# Reworking a minibinder against an HPt domain-containing protein

The target is an HPt domain-containing protein from Bdellovibrionota.

Target sequence: MSEFDLKIKEFIEELGGFAETAERTLAEIEKDLLGNKEKFSVFFERMVAIRGTAQQLNLPAVAQIAKLGEEISVKARTAETRPQIRKCVGSLWDALTTIKYLLEHYTEKTTEEQDILVHRLEATLKAMGGARPSVDASEIDQLLKQRR

Starting binder sequence: LLDLPSEEIKPILEGWLEKQLPIFEKTGDKAAIAAKTREFLNQYTANSLEKIVSHFYQYMSYEWKQATKEEKKALYSFHMTFRIVWDKVYFAMQ

Here is the predicted structure of the unmutated complex.
């Protein structure tokens, strides 16, 4: 087992503790979106630590996703509506799950699913920059009719 | 806006998730994603679409702890499929 493989194993073990804390924090925010949004600072701190370790280990994909998680966490604290906050919660769960996946599969090539996630996280940041998502009722009607 | 009972929500979400499976179909993963979708929806008991996200993350957390490395590939694909579908449904309702 190489020295690098040992460092990755240690990172995965530390992430287990980070992930449990982060998942519990996101669940608390989901229970009271407006009242608990200050708890995004806990998620921010975990993402900063993950990015730092990923940079030390030269894991640029993990570092990129953690950085996006940091940025979303900052913007989420200033969100004023439940839908905005819930979108941030979902995006941060997506980022955390992807980080866990990438570390456990660090010997494998990245996938199209990772590129899709990065674009979705960037879209969340753009939406939090001041624009609210529009509703397309026609799309809902089409989906409901297709269910028949 | 849509405040539907869970028994009306489940078939709608299952149909939408199954329609998205071709986006994530890779060498047989479609059946695994469909099985995970049914398992998830069978456990859902809340009567509000807003609570399905909390149920989804509780399901994923429990299943991830039990999964092998290979099973985590299917769980990850299911996670991303559900989130894409949910984002379309949720923001279309706002």
């Amino acid at each position: 087992m190489s020295e690098f493989d040992l460092k990755i194993k240690e990172f995965i073990e530390e992430l287990g503790g980070f992930a449990e804390t982060a998942e519990r924090t996101l669940a608390e925010i989901e229970k009271d979106l407006l009242g608990n949004k200050e708890k995004f600072s806990v998620f921010f701190e975990r993402m900063v630590a993950i990015r730092g370790t990923a940079q030390q280990l030269n894991l640029p994909a993990v570092a990129q996703i953690a950085k996006l998680g940091e940025e979303i966490s900052v913007k989420a604290r200033t969100a004023e509506t439940r839908p905005q906050i819930r979108k941030c919660v979902g995006s941060l769960w997506d980022a955390l799950t992807t980080i866990k996946y990438l570390l456990e599969h660090y010997t494998e090539k990245t996938t199209e699913e990772q590129d899709i996630l990065v674009h979705r996280l960037e879209a969340t940041l753009k939406a939090m920059g001041g624009a609210r998502p529009s509703v397309d009722a026609s799309e809902i009607d089409q989906l409901l009719k297709q269910r028949r | 806006l849509l405040d539907l009972p869970s028994e009306e929500i489940k078939p709608i979400l299952e149909g939408w998730l199954e329609k998205q499976l071709p986006i994530f179909e890779k060498t047989g993963d479609k059946a695994a994603i469909a099985a995970k979708t049914r398992e998830f929806l069978n456990q859902y008991t809340a009567n509000s679409l807003e609570k399905i996200v909390s149920h989804f993350y509780q399901y994923m957390s429990y299943e991830w702890k039990q999964a092998t490395k290979e099973e985590k590939k299917a769980l990850y694909s299911f996670h991303m499929t559900f989130r894409i579908v949910w984002d379309k449904v949720y923001f279309a309702m706002q």

Every structure and every binding effect described here is computed, not measured; the effects are plausible, but they remain predictions.

## Candidate 1: tyrosine 57 to isoleucine

Tyr57 sits on the binder's third helix. Its side chain hydrogen-bonds to the backbone of the target's Gly90 and rests against the target's Trp93. The replacement gives up both the ring and the hydroxyl.

Predicted affinity increases, and this candidate becomes the current lead. The modelled pose shifts, and Ile57 now lies against the target's Glu23, Leu26, Ala27 and Trp93. A likely reason is that a compact, wholly apolar side chain suits the greasy part of this patch.

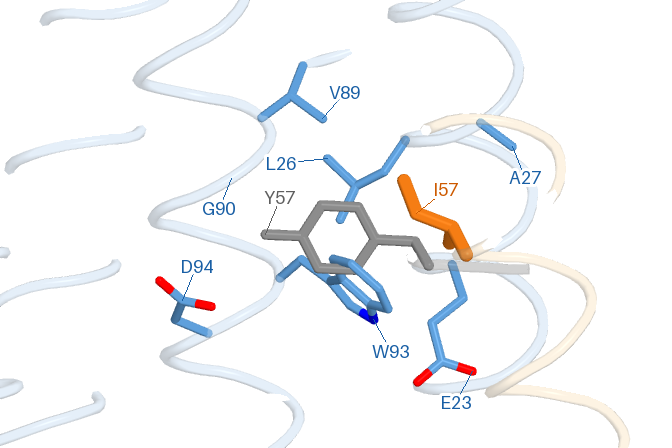
Tyrosine 57 to isoleucine, with the old side chain in gray, the new one in orange and target residues including Leu26, Ala27 and Trp93 in blue. Only one of the repeated predictions is pictured each time, with dashes for its possible hydrogen bonds; the text follows the consensus of the predictions, so the two can differ.

## Candidate 2: lysine 72 to isoleucine

On the binder's fourth helix, Lys72 forms a salt bridge with the target's Glu104. Isoleucine cannot keep that charge pairing.

Predicted affinity increases by a large margin, and the replacement is carried forward in the new current lead. Ile72 settles against the target's Tyr101 and His105. Apolar contact with Tyr101 probably outweighs the lost salt bridge, although new salt bridges elsewhere, from the binder's Lys30 to Glu113 and Glu50 to Arg86, may also contribute.

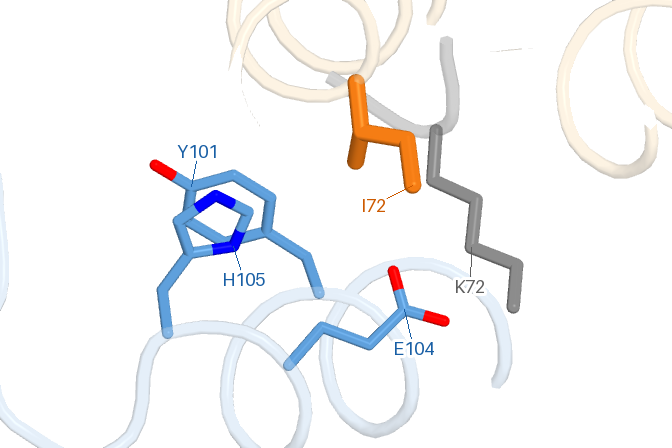
Lysine 72 to isoleucine beside the target's Tyr101, Glu104 and His105.

## Candidate 3: isoleucine 57 to tyrosine

This replacement restores the original residue at position 57, now alongside Ile72. In the current lead, Ile57 touches the target's Trp93.

Predicted affinity decreases sharply, so the current lead stands. Tyr57 reaches both Glu23 and Trp93 on the target, which means that counting its own contacts does not explain the drop. Contacts between the binder's Trp64 and the target's Glu104 disappear at the same time. Together with the first candidate, the result suggests that this position prefers a smaller apolar side chain.

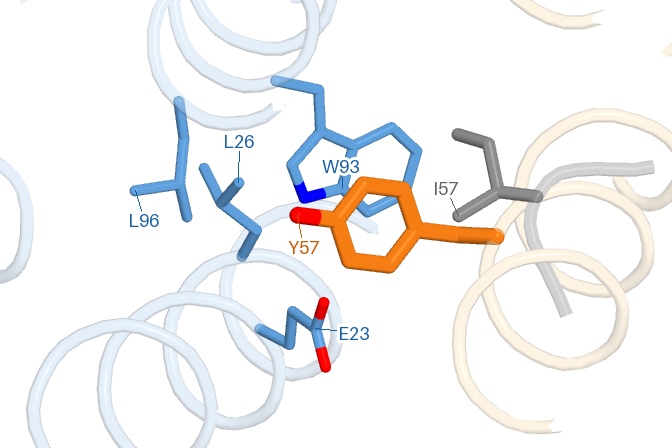
Isoleucine 57 to tyrosine near the target's Glu23, Leu26, Trp93 and Leu96.

## Candidate 4: phenylalanine 91 to tyrosine

Phe91, near the end of the binder's fourth helix, lies across the target's Pro83, Arg86 and Lys87. Tyrosine keeps the ring and adds a hydroxyl.

Predicted affinity is essentially unchanged, and the current lead is kept. Tyr91 still rests against Pro83 and Lys87, and its side chain gains hydrogen bonds to the backbone of both. The preserved ring probably accounts for the tolerance, while the added polar contacts bring no clear net gain.

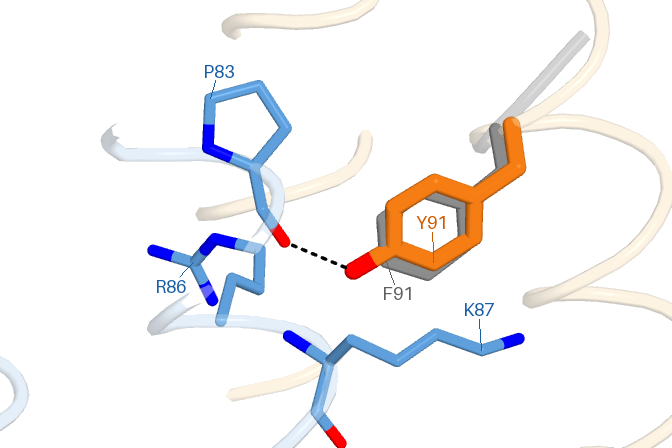
Phenylalanine 91 to tyrosine beside the target's Pro83, Arg86 and Lys87.

## Candidate 5: lysine 30 to asparagine

Lys30, on the binder's second helix, makes a salt bridge with the target's Glu113. Asparagine is shorter and uncharged.

Predicted affinity falls steeply; the current lead does not change. Asn30 holds no lasting contact with the target, and the whole pose moves. Losing the positive charge opposite Glu113 is the likeliest cause, though the shift disturbs other contacts too.

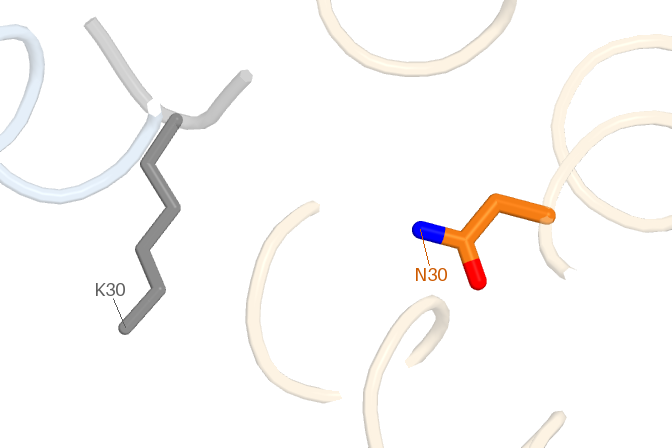
Lysine 30 to asparagine, with the old binder laid onto the new pose and no target residue close enough to be drawn.

## Candidate 6: phenylalanine 91 to glutamine

Position 91 is changed again, from the same Phe91 resting on the target's Pro83, Arg86 and Lys87. Glutamine is polar and has no ring.

The result is a large predicted decrease in affinity, and the current lead remains. The model finds no reliable placement for Gln91. Since tyrosine is tolerated here, the aromatic ring seems to be what matters.

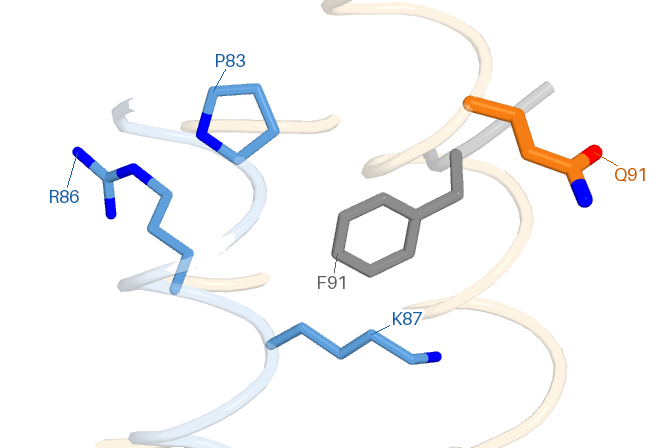
Phenylalanine 91 to glutamine near the target's Pro83, Arg86 and Lys87.

## Candidate 7: aspartate 87 to lysine

The binder's Asp87, on the fourth helix, forms salt bridges with the target's Lys87 and Arg120, while sitting near the like-charged Asp94. Lysine reverses its charge.

Predicted affinity drops heavily, leaving the current lead in place. The binder's new Lys87 pairs with the target's Asp94 but now faces Arg120 with the same charge. One new salt bridge probably cannot repay the two that are lost.

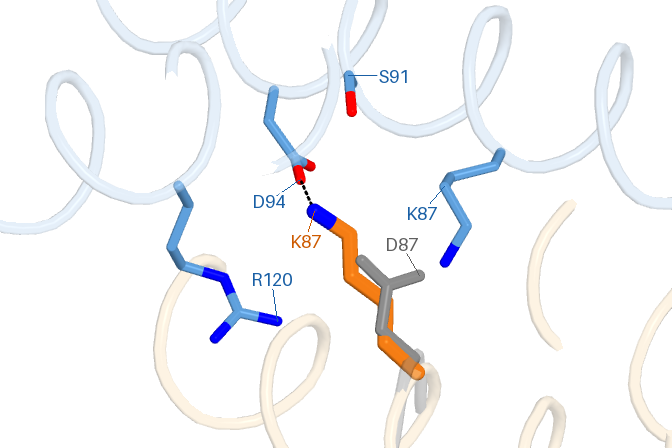
Aspartate 87 to lysine on the binder, near the target's Lys87, Ser91, Asp94 and Arg120.

## Candidate 8: serine 77 to aspartate and methionine 80 to serine

Two neighbors on the fourth helix change together. Ser77 hydrogen-bonds to the target's Glu113, and Met80 lies against Asp94 and Leu117.

Predicted affinity decreases greatly, and neither replacement is kept. Asp77 has no lasting target contact, and Ser80 makes only a faint one with Arg120. Negative charge near Glu113 and the loss of apolar bulk near Leu117 are both plausible causes, but the pair cannot be separated.

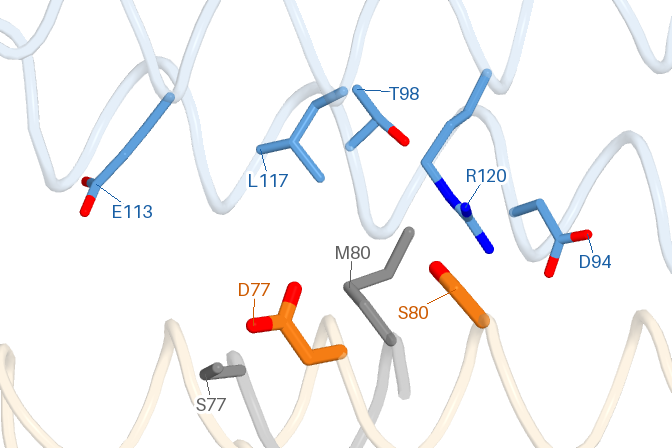
Serine 77 to aspartate and methionine 80 to serine, near the target's Asp94, Thr98, Glu113, Leu117 and Arg120.

## Candidate 9: glutamate 50 to methionine and methionine 80 to glutamine

Glu50, on the third helix, forms a salt bridge with the target's Arg86. Met80 again starts against Asp94 and Leu117.

This pair also brings a large predicted loss of affinity, and the current lead holds. Neither new side chain is placed with confidence. The lost charge at 50 and the added polarity at 80 may each hurt, but their shares are unknown.

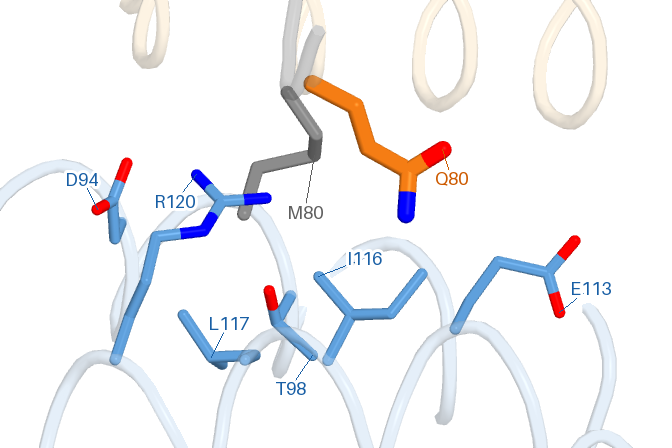
Methionine 80 to glutamine beside target residues including Asp94, Ile116 and Leu117.

## Candidate 10: arginine 83 to leucine

Arg83, on the fourth helix, forms a salt bridge with the target's Asp94, and its side chain hydrogen-bonds to the backbone of Gly90. It also sits near the like-charged Arg120.

Predicted affinity decreases strongly, so Arg83 stays in the current lead. Leu83 has no trustworthy position in the model. Leucine can offer neither the charge nor the hydrogen bond, which probably explains the loss.

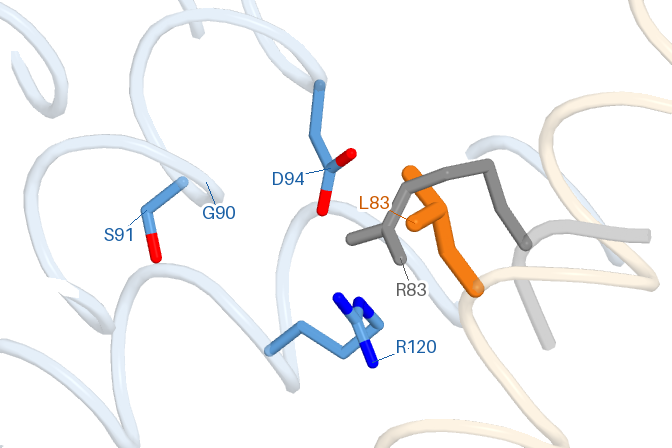
Arginine 83 to leucine near the target's Gly90, Ser91, Asp94 and Arg120.

## Candidate 11: isoleucine 84 to valine

Ile84, also on the fourth helix, rests against the target's Arg120. Valine is slightly smaller and equally apolar.

Predicted affinity barely moves, and the current lead is retained. Val84 keeps the Arg120 contact, consistent with so modest a change in size.

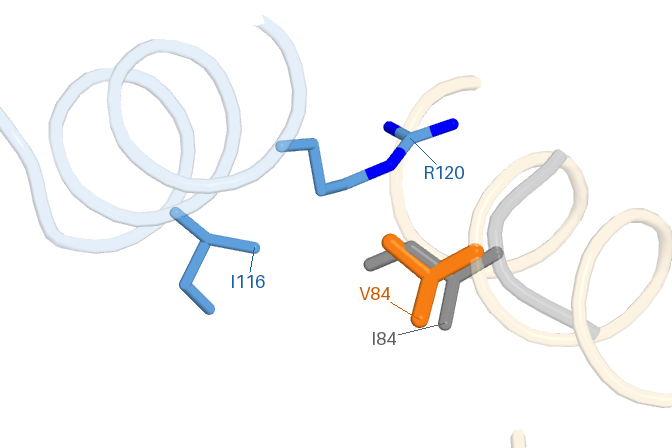
Isoleucine 84 to valine beside the target's Ile116 and Arg120.

## Candidate 12: histidine 79 to tyrosine and isoleucine 84 to proline

His79 lies against the target's Thr97, and Ile84 against Arg120. Both are replaced at once.

Predicted affinity increases, and the pair is carried into a new current lead. Tyr79 touches Asp94 and Thr97, and its side chain hydrogen-bonds to Asp94 and to the backbone of Trp93 and Asp94. Pro84 simply keeps the Arg120 contact. Tyrosine's added contacts make it the likelier contributor, but the two replacements are not tested apart.

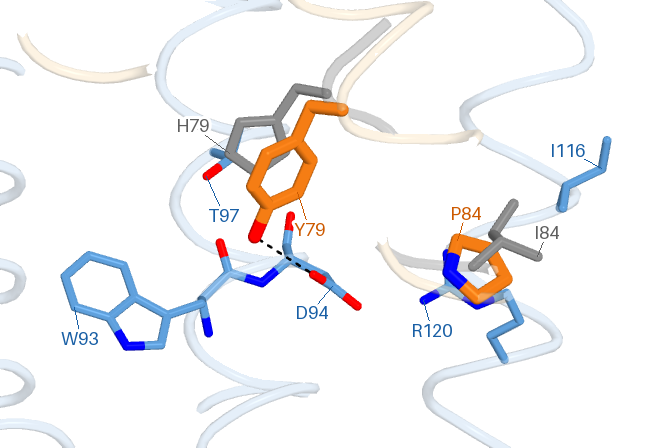
Histidine 79 to tyrosine and isoleucine 84 to proline, near the target's Trp93, Asp94, Thr97, Ile116 and Arg120.

## Candidate 13: lysine 69 to arginine

Lys69, on the fourth helix, lies against the target's His105. Its side chain hydrogen-bonds to the backbone of Glu104, and its own backbone bonds to His105. Arginine preserves the positive charge.

Predicted affinity decreases markedly, and the current lead survives. The pose shifts: Arg69 gains a salt bridge with Glu108 but loses the earlier contacts. Positive charge alone is evidently not enough here; the larger arginine may fit less well.

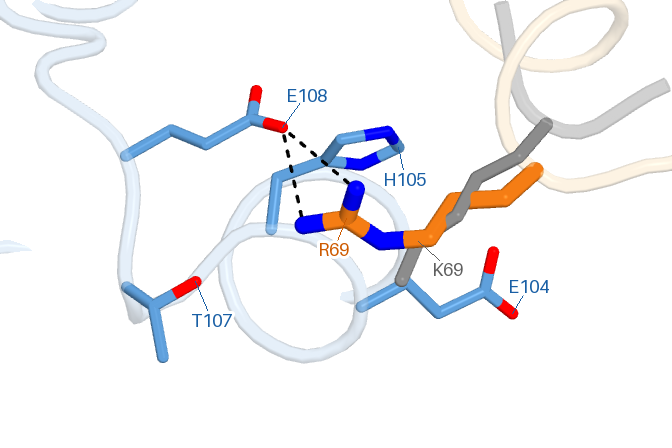
Lysine 69 to arginine, with the old binder laid onto the new pose, near the target's Glu104, His105, Thr107 and Glu108.

## Candidate 14: arginine 83 to leucine, beside tyrosine 79 and proline 84

The earlier replacement at 83 is repeated in the updated lead, where Arg83 still pairs with the target's Asp94 and bonds to the backbone of Gly90.

Once more, predicted affinity decreases by a wide margin, and Arg83 is kept. Leu83 only grazes Asp94, and one of Tyr79's backbone hydrogen bonds is lost as well. Leucine's lack of charge remains the simplest explanation.

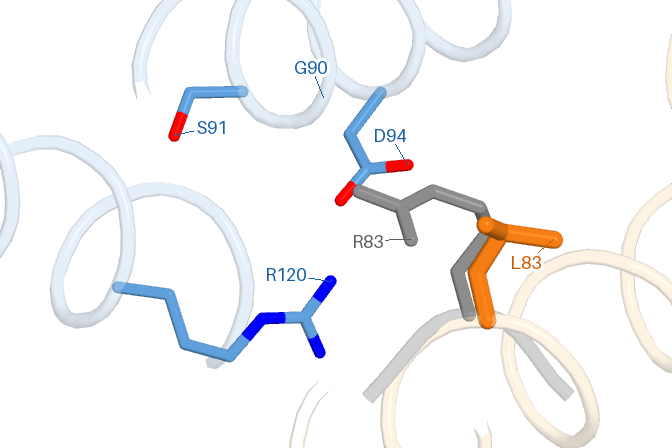
Arginine 83 to leucine in the updated lead, near the target's Gly90, Ser91, Asp94 and Arg120.

## Candidate 15: tyrosine 76 to leucine

Tyr76, on the fourth helix, rests among the target's Thr97, Thr98, Tyr101 and Glu113, and hydrogen-bonds to Thr98. Leucine is apolar but has neither ring nor hydroxyl.

Predicted affinity decreases severely, so the replacement is dropped. The model cannot place Leu76 reliably. The missing ring, the missing hydroxyl or both could be responsible.

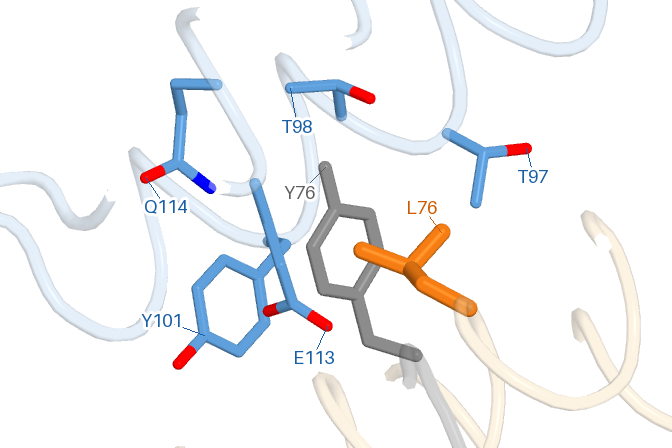
Tyrosine 76 to leucine, laid onto the earlier design's pose, near the target's Thr97, Thr98, Tyr101, Glu113 and Gln114.

## The overall best design

The best design is the twelfth candidate, which carries Ile57, Ile72, Tyr79 and Pro84. Its predicted affinity is far higher than that of the starting binder.

Final binder sequence: LLDLPSEEIKPILEGWLEKQLPIFEKTGDKAAIAAKTREFLNQYTANSLEKIVSHFIQYMSYEWKQATKEEIKALYSFYMTFRPVWDKVYFAMQ

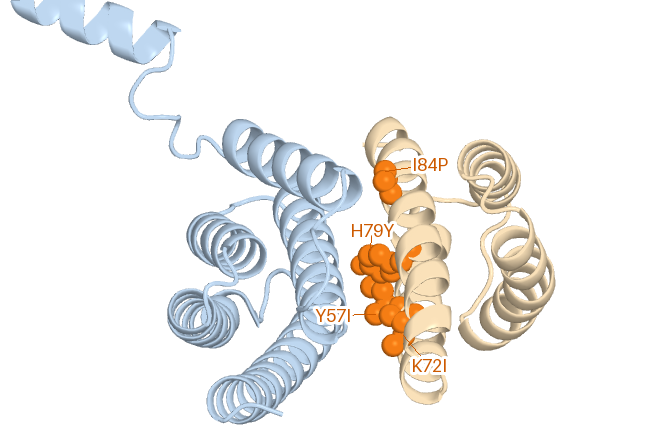
The whole final complex, with the target in pale blue, the binder in pale orange and the side chains that differ from the start as orange spheres.

## What this target wants from a binder

The predictions favor a fourth helix that mixes apolar, aromatic and charged side chains. Position 72 favors isoleucine against the target's Tyr101 and His105, even at the cost of a salt bridge. On the third helix, position 57 favors isoleucine over tyrosine beside Trp93, in both backgrounds tested. Position 91 needs an aromatic ring over Pro83 and Lys87: phenylalanine and tyrosine serve about equally, glutamine does not. Tyr76 is best left alone.

Charge must match its surroundings. Lys30 suits Glu113, Arg83 suits Asp94, and Asp87 suits the target's Lys87. Lys69 should stay lysine, since even arginine is predicted to cost affinity.

Some lessons are less certain. Tyrosine at 79 looks useful, but it arrived with proline at 84, a position where valine made little difference. Keeping Met80, Ser77 and Glu50 is prudent, because polar replacements at 80 appeared only in losing pairs, and neither partner was tested alone. The clearest things to avoid are reversing the charge at 87, removing it at 30 or 83, and giving up the ring at 91.